Engineer: The target is the cytochrome c domain-containing protein from Acidimicrobiia bacterium, possibly just one domain of it.
Target sequence: MMRTARGLMMALLIGLTACSTSASPDVTKARDPASVEAGSVLYDANCARCHGADLAGGRGQSGGIAPSLVAKVGSDDGVLIEIVKRGAGLGMPAFATQLAESEIASIIDYVRRVQADQLEE
Starting binder sequence: QPSPARRRYMKALQELKENYPELLGRYEDILENDPEARRLIEAWEEAFNNLDKVSLEELEELEDAMQDYLGDKLDELFEEYEAENQ

Folding the sequences together gives this model.
């Protein structure tokens, strides 16, 4: 006799999650223009091969997916930096031995500038 | 440091690309059509697309499972190819 009709409320919560794209506050955080400039050069040399010159990503044929970086707005800088340091998935190499942490941070500064530009359009 | 699964998988993938490029199509077919590969890849993709809700440790566990399985599939593919060409 004690039945709870809570199942309907849980279904409604699932629907709301899809609508609440929670961009990290780091997306619109002010970035040093010199760091952004250095990051764009490092991005082209180390990242654009897989993620595209336009940061739009690609489907990795032999190494999995290189996701769109302009769509990666939900993660904080620290998470993105750690992923670049340690690598990810089927085909993204670790960069911790090739790039200093400050260089990885500059790459993230550049990615964030592009994200912010696209959100403001 | 990369996990043992990641090291093994990345080495096998490099061998495929450098020494057995003719097998790339068979490997891509495994990625697209092998049910266990699809399950593991999709679980990883879902976690990677929800890093605000999934820890990096949880992501690494899914990566390890995926890379262990696909490393095994690459080893099987190399053995099959060598047998075909004896």
């Amino acid at each position: 006799m004690m039945r709870t009709a809570r199942g309907l409320m849980m279904a409604l919560l699932i629907g709301l999650t899809a609508c609440s794209t929670s961009a990290s506050p780091d997306v619109t955080k002010a970035r040093d223009p010199a760091s952004v400039e250095a990051g764009s050069v490092l991005y082209d040399a180390n990242c654009a091969r897989c993620h595209g010159a336009d940061l739009a990503g690609g489907r990795g044929q032999s190494g999995g997916i290189a996701p769109s970086l302009v769509a990666k707005v939900g993660s904080d800088d620290g998470v993105l930096i750690e992923i670049v340091k340690r690598g990810a998935g089927l085909g993204m190499p670790a960069f911790a031995t090739q790039l200093a942490e400050s260089e990885i941070a500059s790459i993230i500064d550049y990615v964030r500038r592009v994200q912010a530009d696209q959100l403001e359009e | 440091q990369p996990s043992p699964a990641r090291r093994r998988y990345m080495k096998a993938l490099q061998e495929l690309k450098e020494n057995y490029p003719e097998l790339l199509g068979r490997y891509e077919d495994i990625l697209e059509n092998d049910p266990e590969a699809r399950r593991l890849i999709e679980a990883w993709e879902e976690a990677f697309n929800n890093l605000d809700k999934v820890s990096l440790e949880e992501l690494e566990e899914l990566e390890d499972a995926m890379q262990d399985y696909l490393g095994d599939k690459l080893d099987e593919l190399f053995e099959e190819y060598e047998a075909e060409n004896q």
The structures here are computer models, and whether each mutation helps or hurts binding is likewise a computed prediction that no experiment has checked.

Engineer: The first trial is D to E at position 68, in the binder's helix 4. D68 has no lasting contact with the target. Does the binder become less sticky?

Analyst: No, it is predicted to be equally sticky, so the starting design stays the reference. E68 finds no lasting contact either. The charge is unchanged and the side chain is only slightly longer, which probably alters little out here.

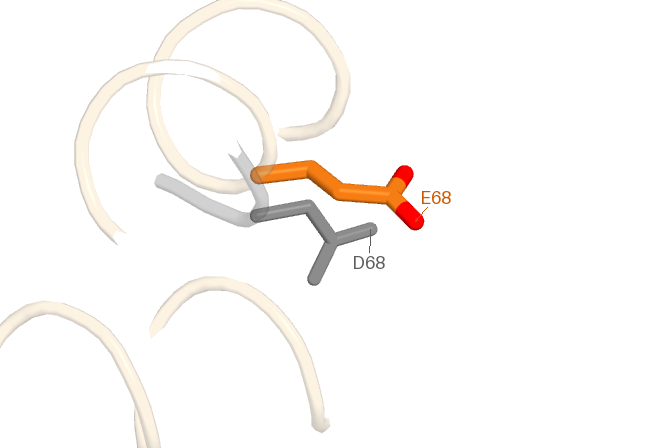
D to E at position 68, with the old side chain gray and the new one orange; no target residue is close enough to be drawn. In every panel, a dashed line is a polar contact in that particular model; the discussion ignores those that don't recur across predictions.

Engineer: Next is L to F at position 24, in the binder's helix 2. L24 only grazes the target's S62. True or false: this strengthens binding?

Analyst: False; binding is predicted to be essentially unchanged, and L24 stays. F24 rests against the target's G63 instead. One contact with a glycine, which has no side chain, may be too little to matter.

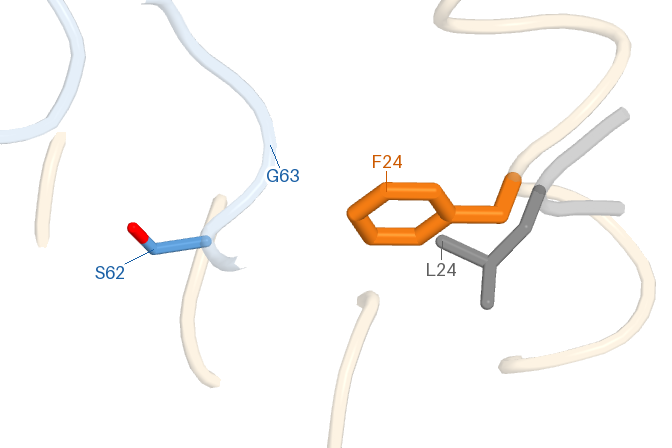
L to F at position 24, with the target's S62 and G63.

Engineer: Now Q to H at position 67, in helix 4. The Q67 side chain hydrogen-bonds to the backbone of the target's G89. Does H make the binder stickier?

Analyst: No, about equally sticky by prediction, so Q67 is kept. H67 makes the same kind of hydrogen bond to G89. Both side chains are polar, so one can plausibly stand in for the other.

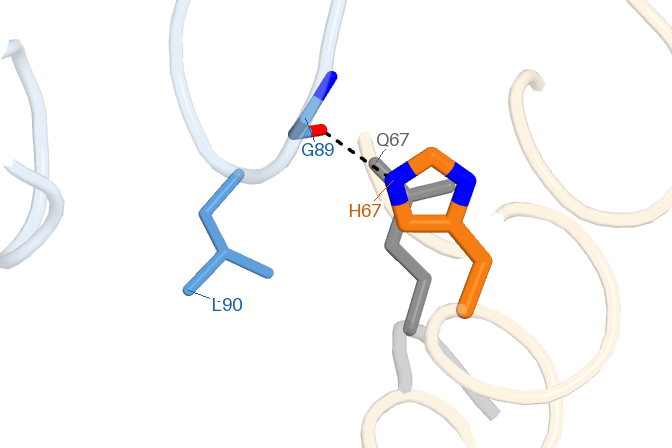
Q to H at position 67, with the target's G89 and L90.

Engineer: The next trial is E to F at position 60, also in helix 4. E60 forms a salt bridge with the target's R86. Would the variant bind more weakly than the best design so far, or more strongly?

Analyst: More strongly, the model predicts, and F60 is carried forward. The salt bridge is gone, but the ring now lies against R86. The binder's R6 also ends up near R86, like charge beside like, and E63 loses its touch on G89. The gain despite those losses suggests that a large aromatic surface suits R86 better than a lone opposite charge.

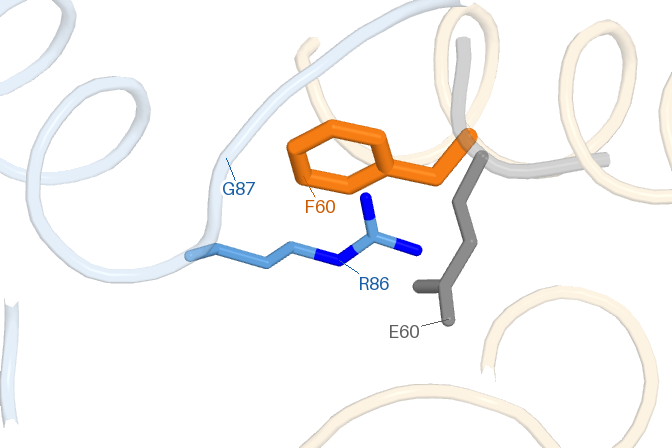
E to F at position 60, with the target's R86 and G87.

Engineer: Two mutations come together now: F to N at position 60 and E to Q at position 63. F60 lies against the target's R86. E63 forms a salt bridge with R86, touches A88 and hydrogen-bonds to the backbone of G89. How does this variant bind?

Analyst: Far more weakly than the best design so far, by prediction, so neither mutation is kept. The model cannot place the binder dependably, so there are no new contacts to read. The pair removes an aromatic ring and a negative charge near R86, which may both matter, but the trial cannot say which loss counts more.

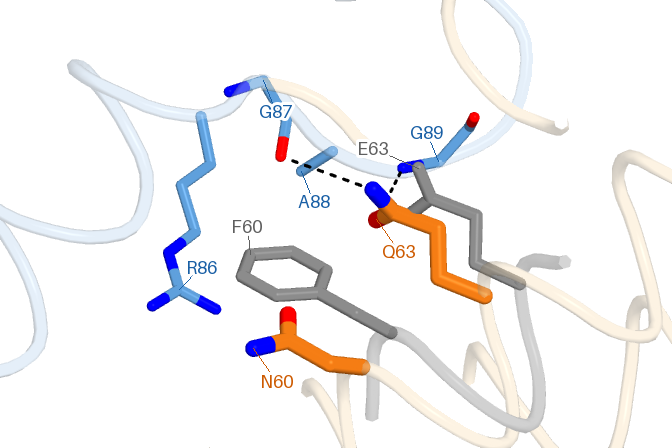
F to N at position 60 and E to Q at position 63, with the target's R86, G87, A88 and G89.

Engineer: Next, L to A at position 51, in the loop before helix 4. L51 sits against the target's V79. Does the binder become less sticky?

Analyst: Yes, less sticky by prediction, and L51 stays. A51 reaches S75 rather than V79. Contacts shift elsewhere too: M10 gains G91 and K17 gains S62, while L13 loses S62, W44 loses A88 and L56 loses I83. Alanine is probably too small to fill the greasy space beside V79.

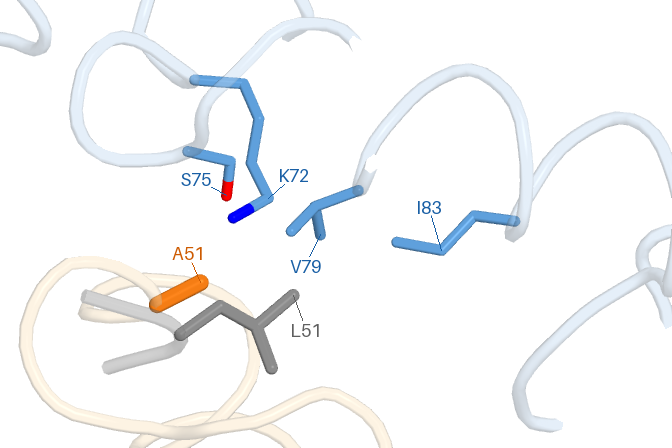
L to A at position 51, with the target's K72, S75, V79 and I83.

Engineer: Then D to N at position 52, in the same loop. D52 lightly brushes the target's T21 and G74. True or false: this strengthens binding?

Analyst: False; the prediction is essentially no change, and D52 remains. N52 brushes only G74. With such slight contact, losing the charge seems to cost nothing.

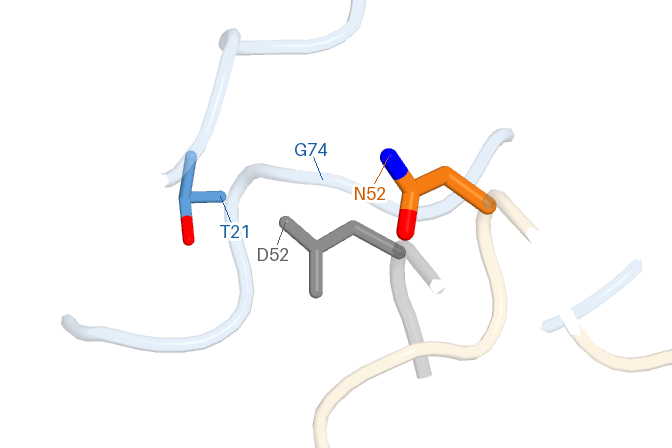
D to N at position 52, with the target's T21 and G74.

Engineer: Now R to Y at position 6, in helix 1. The R6 side chain hydrogen-bonds to the backbone of the target's R86 and M92 and rests on G87, though its charge sits near that of R86. Does Y make the binder stickier?

Analyst: No, less sticky by prediction, so R6 stays. Y6 moves to P93 and A94 and hydrogen-bonds to the backbone of A94. M10 gains G91 and E63 gains G89. Tyrosine relieves the like-charge crowding, but it has fewer polar groups than arginine for bonding to several backbone sites, which may be why it falls short.

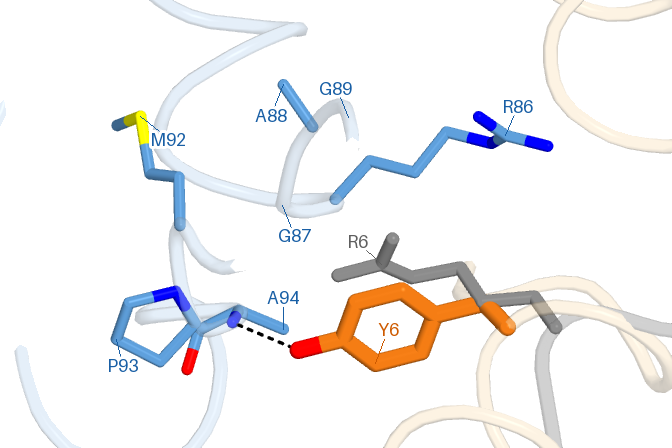
R to Y at position 6, with the target's R86, G87, A88, G89, M92, P93 and A94.

Engineer: The next mutation is L to I at position 70, in helix 4. L70 touches the target's L90. Weaker than the best design so far, or stronger?

Analyst: Stronger, the model predicts, and I70 is carried forward. I70 touches L90 just as L70 did. Meanwhile the binder's L31 gains L90 and E63 gains G89. Leucine and isoleucine are equally greasy, so the benefit may come from this slightly fuller fit nearby.

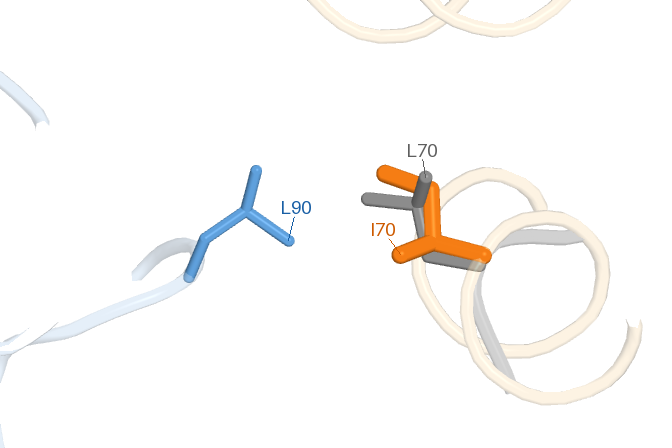
L to I at position 70, with the target's L90.

Engineer: Another pair: E to N at position 63 and Q to L at position 67. E63 has its salt bridge with the target's R86, its contacts with A88 and G89, and its hydrogen bond to the G89 backbone. Q67 also hydrogen-bonds to that backbone. How does this variant bind?

Analyst: More tightly than the best design so far, by prediction, and both mutations are carried forward. N63 keeps the hydrogen bond and the contact with G89, while L67 swaps its hydrogen bond for contact with L90. P2 gains A94, R6 gains A88 and F60 gains I83. R6 is no longer crowded by R86, and Y9 loses a hydrogen bond to the L90 backbone. Greasy L67 plausibly suits L90, but the two mutations share the credit.

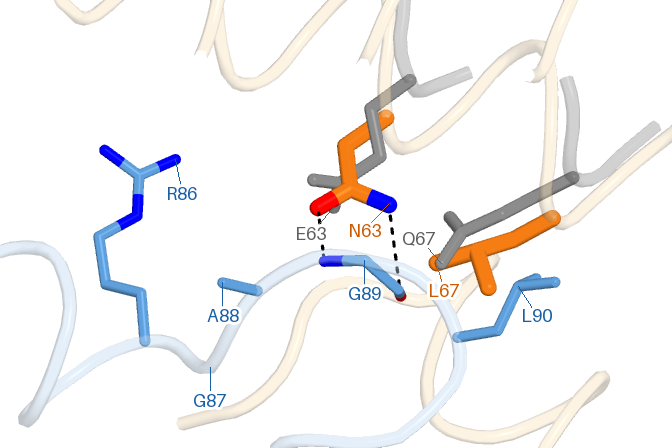
E to N at position 63 and Q to L at position 67, with the target's R86, G87, A88, G89 and L90.

Engineer: Four at once: N to D at position 49, F to E at position 60, N to E at position 63 and I to G at position 70. N49, in helix 3, grazes the target's K72; F60 touches I83 and R86; N63 holds G89; I70 touches L90. Does the binder become less sticky?

Analyst: Yes, far less sticky by prediction, and none of the four is kept. D49 and E60 form salt bridges with K72 and R86. E63 touches A88 and still hydrogen-bonds to the G89 backbone, but G70 touches nothing. The new salt bridges apparently don't make up for the greasy surface lost at 60 and 70, though the blame cannot be divided.

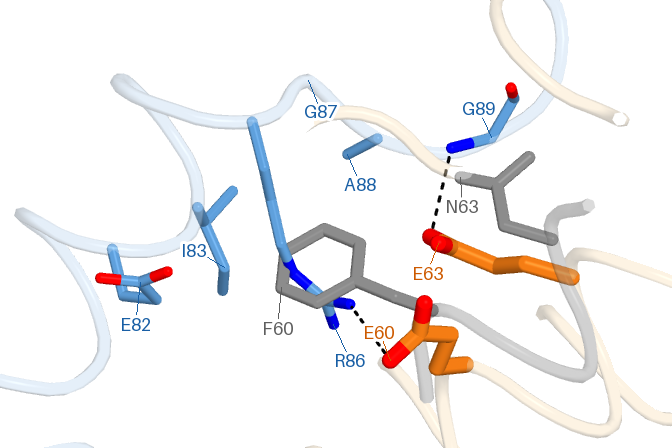
F to E at position 60 and N to E at position 63, with the target's E82, I83, R86, G87, A88 and G89.

Engineer: Four more: L to K at position 24, W to T at position 44, N to D at position 49 and D to E at position 75. W44, in helix 3, touches the target's A88 and G89, and N49 grazes K72. L24 and D75 have no lasting contact. True or false: this strengthens binding?

Analyst: True; binding is predicted to improve, and all four are carried forward. D49 forms a salt bridge with K72, while T44 merely grazes G89. F48 gives up its side-chain contact with K72 and gains A88. K24 and E75 still touch nothing lasting. The opposite charge facing K72 is a likely contributor, but no single mutation can be credited.

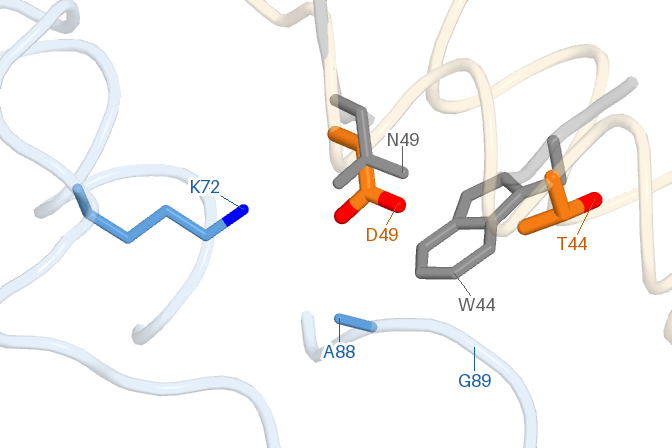
W to T at position 44 and N to D at position 49, with the target's K72, A88 and G89.

Engineer: Next, L to T at position 31 and I to V at position 41, in helices 2 and 3. Both old residues touch the target's L90. Does the pair make the binder stickier?

Analyst: No, about equally sticky by prediction, so L31 and I41 stay. T31 and V41 only graze L90. Other greasy binder residues around L90 may cover for the thinner contact.

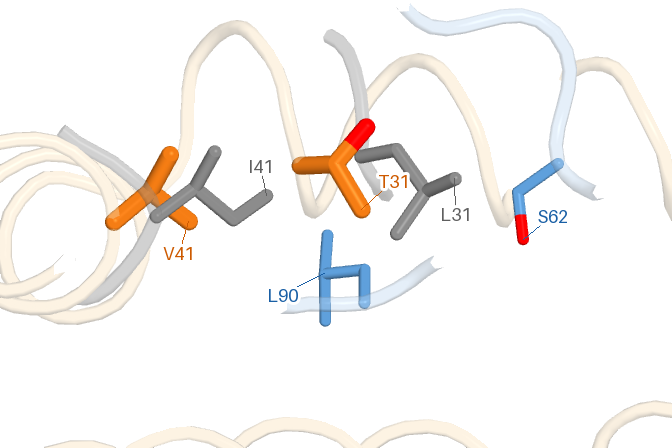
L to T at position 31 and I to V at position 41, with the target's S62 and L90.

Engineer: And L to I at position 31 alone, where L31 touches the target's L90? Weaker or stronger?

Analyst: Probably neither; the prediction is roughly equal, and L31 stays. I31 touches L90 as well, as expected from a side chain of the same size and greasiness.

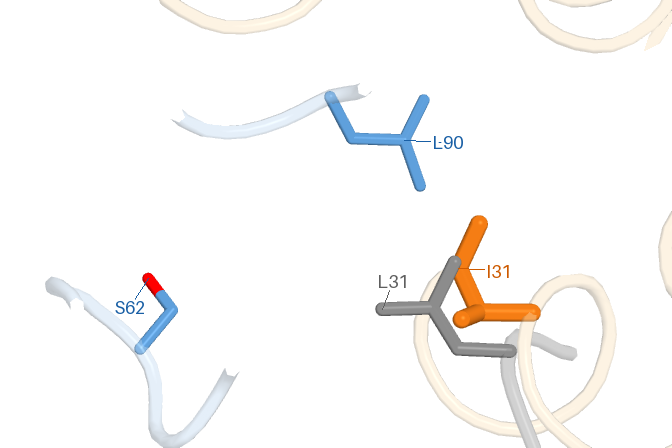
L to I at position 31, with the target's S62 and L90.

Engineer: Now N to E at position 63 by itself. The N63 side chain hydrogen-bonds to the backbone of the target's G89. How does this variant bind?

Analyst: Far more weakly than the best design so far, by prediction, so N63 stays. Yet E63 keeps that hydrogen bond and adds contact with A88, so the contacts don't explain the size of the drop. One possibility is that the added charge is poorly paired here.

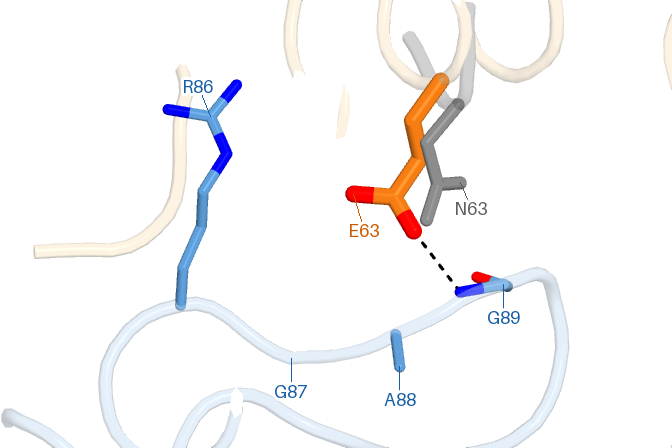
N to E at position 63, with the target's R86, G87, A88 and G89.

Engineer: Then L to P at position 67, in helix 4. L67 lightly grazes the target's G89 and L90. Does the binder become less sticky?

Analyst: Yes, far less sticky by prediction, and L67 stays. P67 has no lasting contact, although F60 gains E82 and N63 gains a hydrogen bond to the G87 backbone. Proline tends to disrupt a helix, so the harm probably reaches beyond this one side chain.

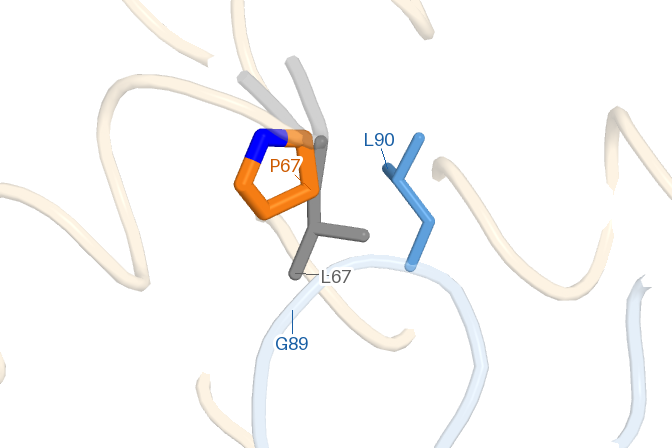
L to P at position 67, with the target's G89 and L90.

Engineer: Which design finishes as the best?

Analyst: The one carrying K24, T44, D49, F60, N63, L67, I70 and E75, predicted to bind far better than the start.
Final binder sequence: QPSPARRRYMKALQELKENYPELKGRYEDILENDPEARRLIEATEEAFDNLDKVSLEELFELNDAMLDYIGDKLEELFEEYEAENQ

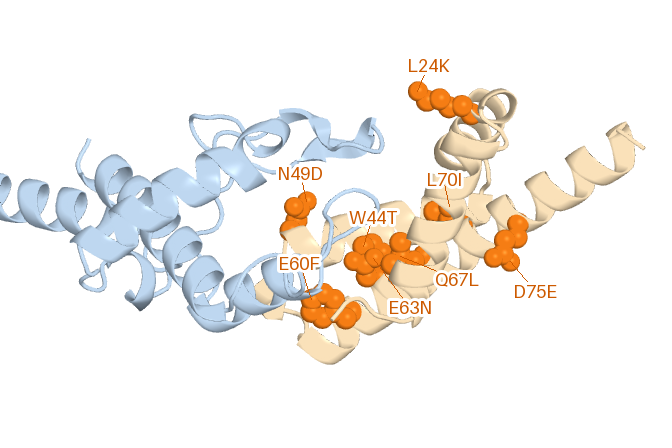
The whole final complex, with the target pale blue, the binder pale orange and the side chains that differ from the start shown as orange spheres.

Engineer: So what does this target want from a binder?

Analyst: The predictions favor a greasy cluster around the target's L90, built from the binder's Y9, L31, I41, M66 and I70. It tolerates modest changes at 31 and 41. Position 51 wants a side chain larger than alanine, near V79 and I83.

Position 60 favors an aromatic over glutamate, against R86 and I83. Position 6 favors arginine over tyrosine, for its hydrogen bonds to the target's backbone. Position 63 favors asparagine in the final design, where glutamate is predicted to be costly, although earlier versions carried it.

Position 67 accepts Q, H or L, but proline should be avoided. Aspartate at 49 probably helps by pairing with K72, though it arrived with three other mutations. That same group removed W44, so a large aromatic there seems unnecessary. Changes at positions that hardly touch the target, such as 52 and 68, are expected to matter little.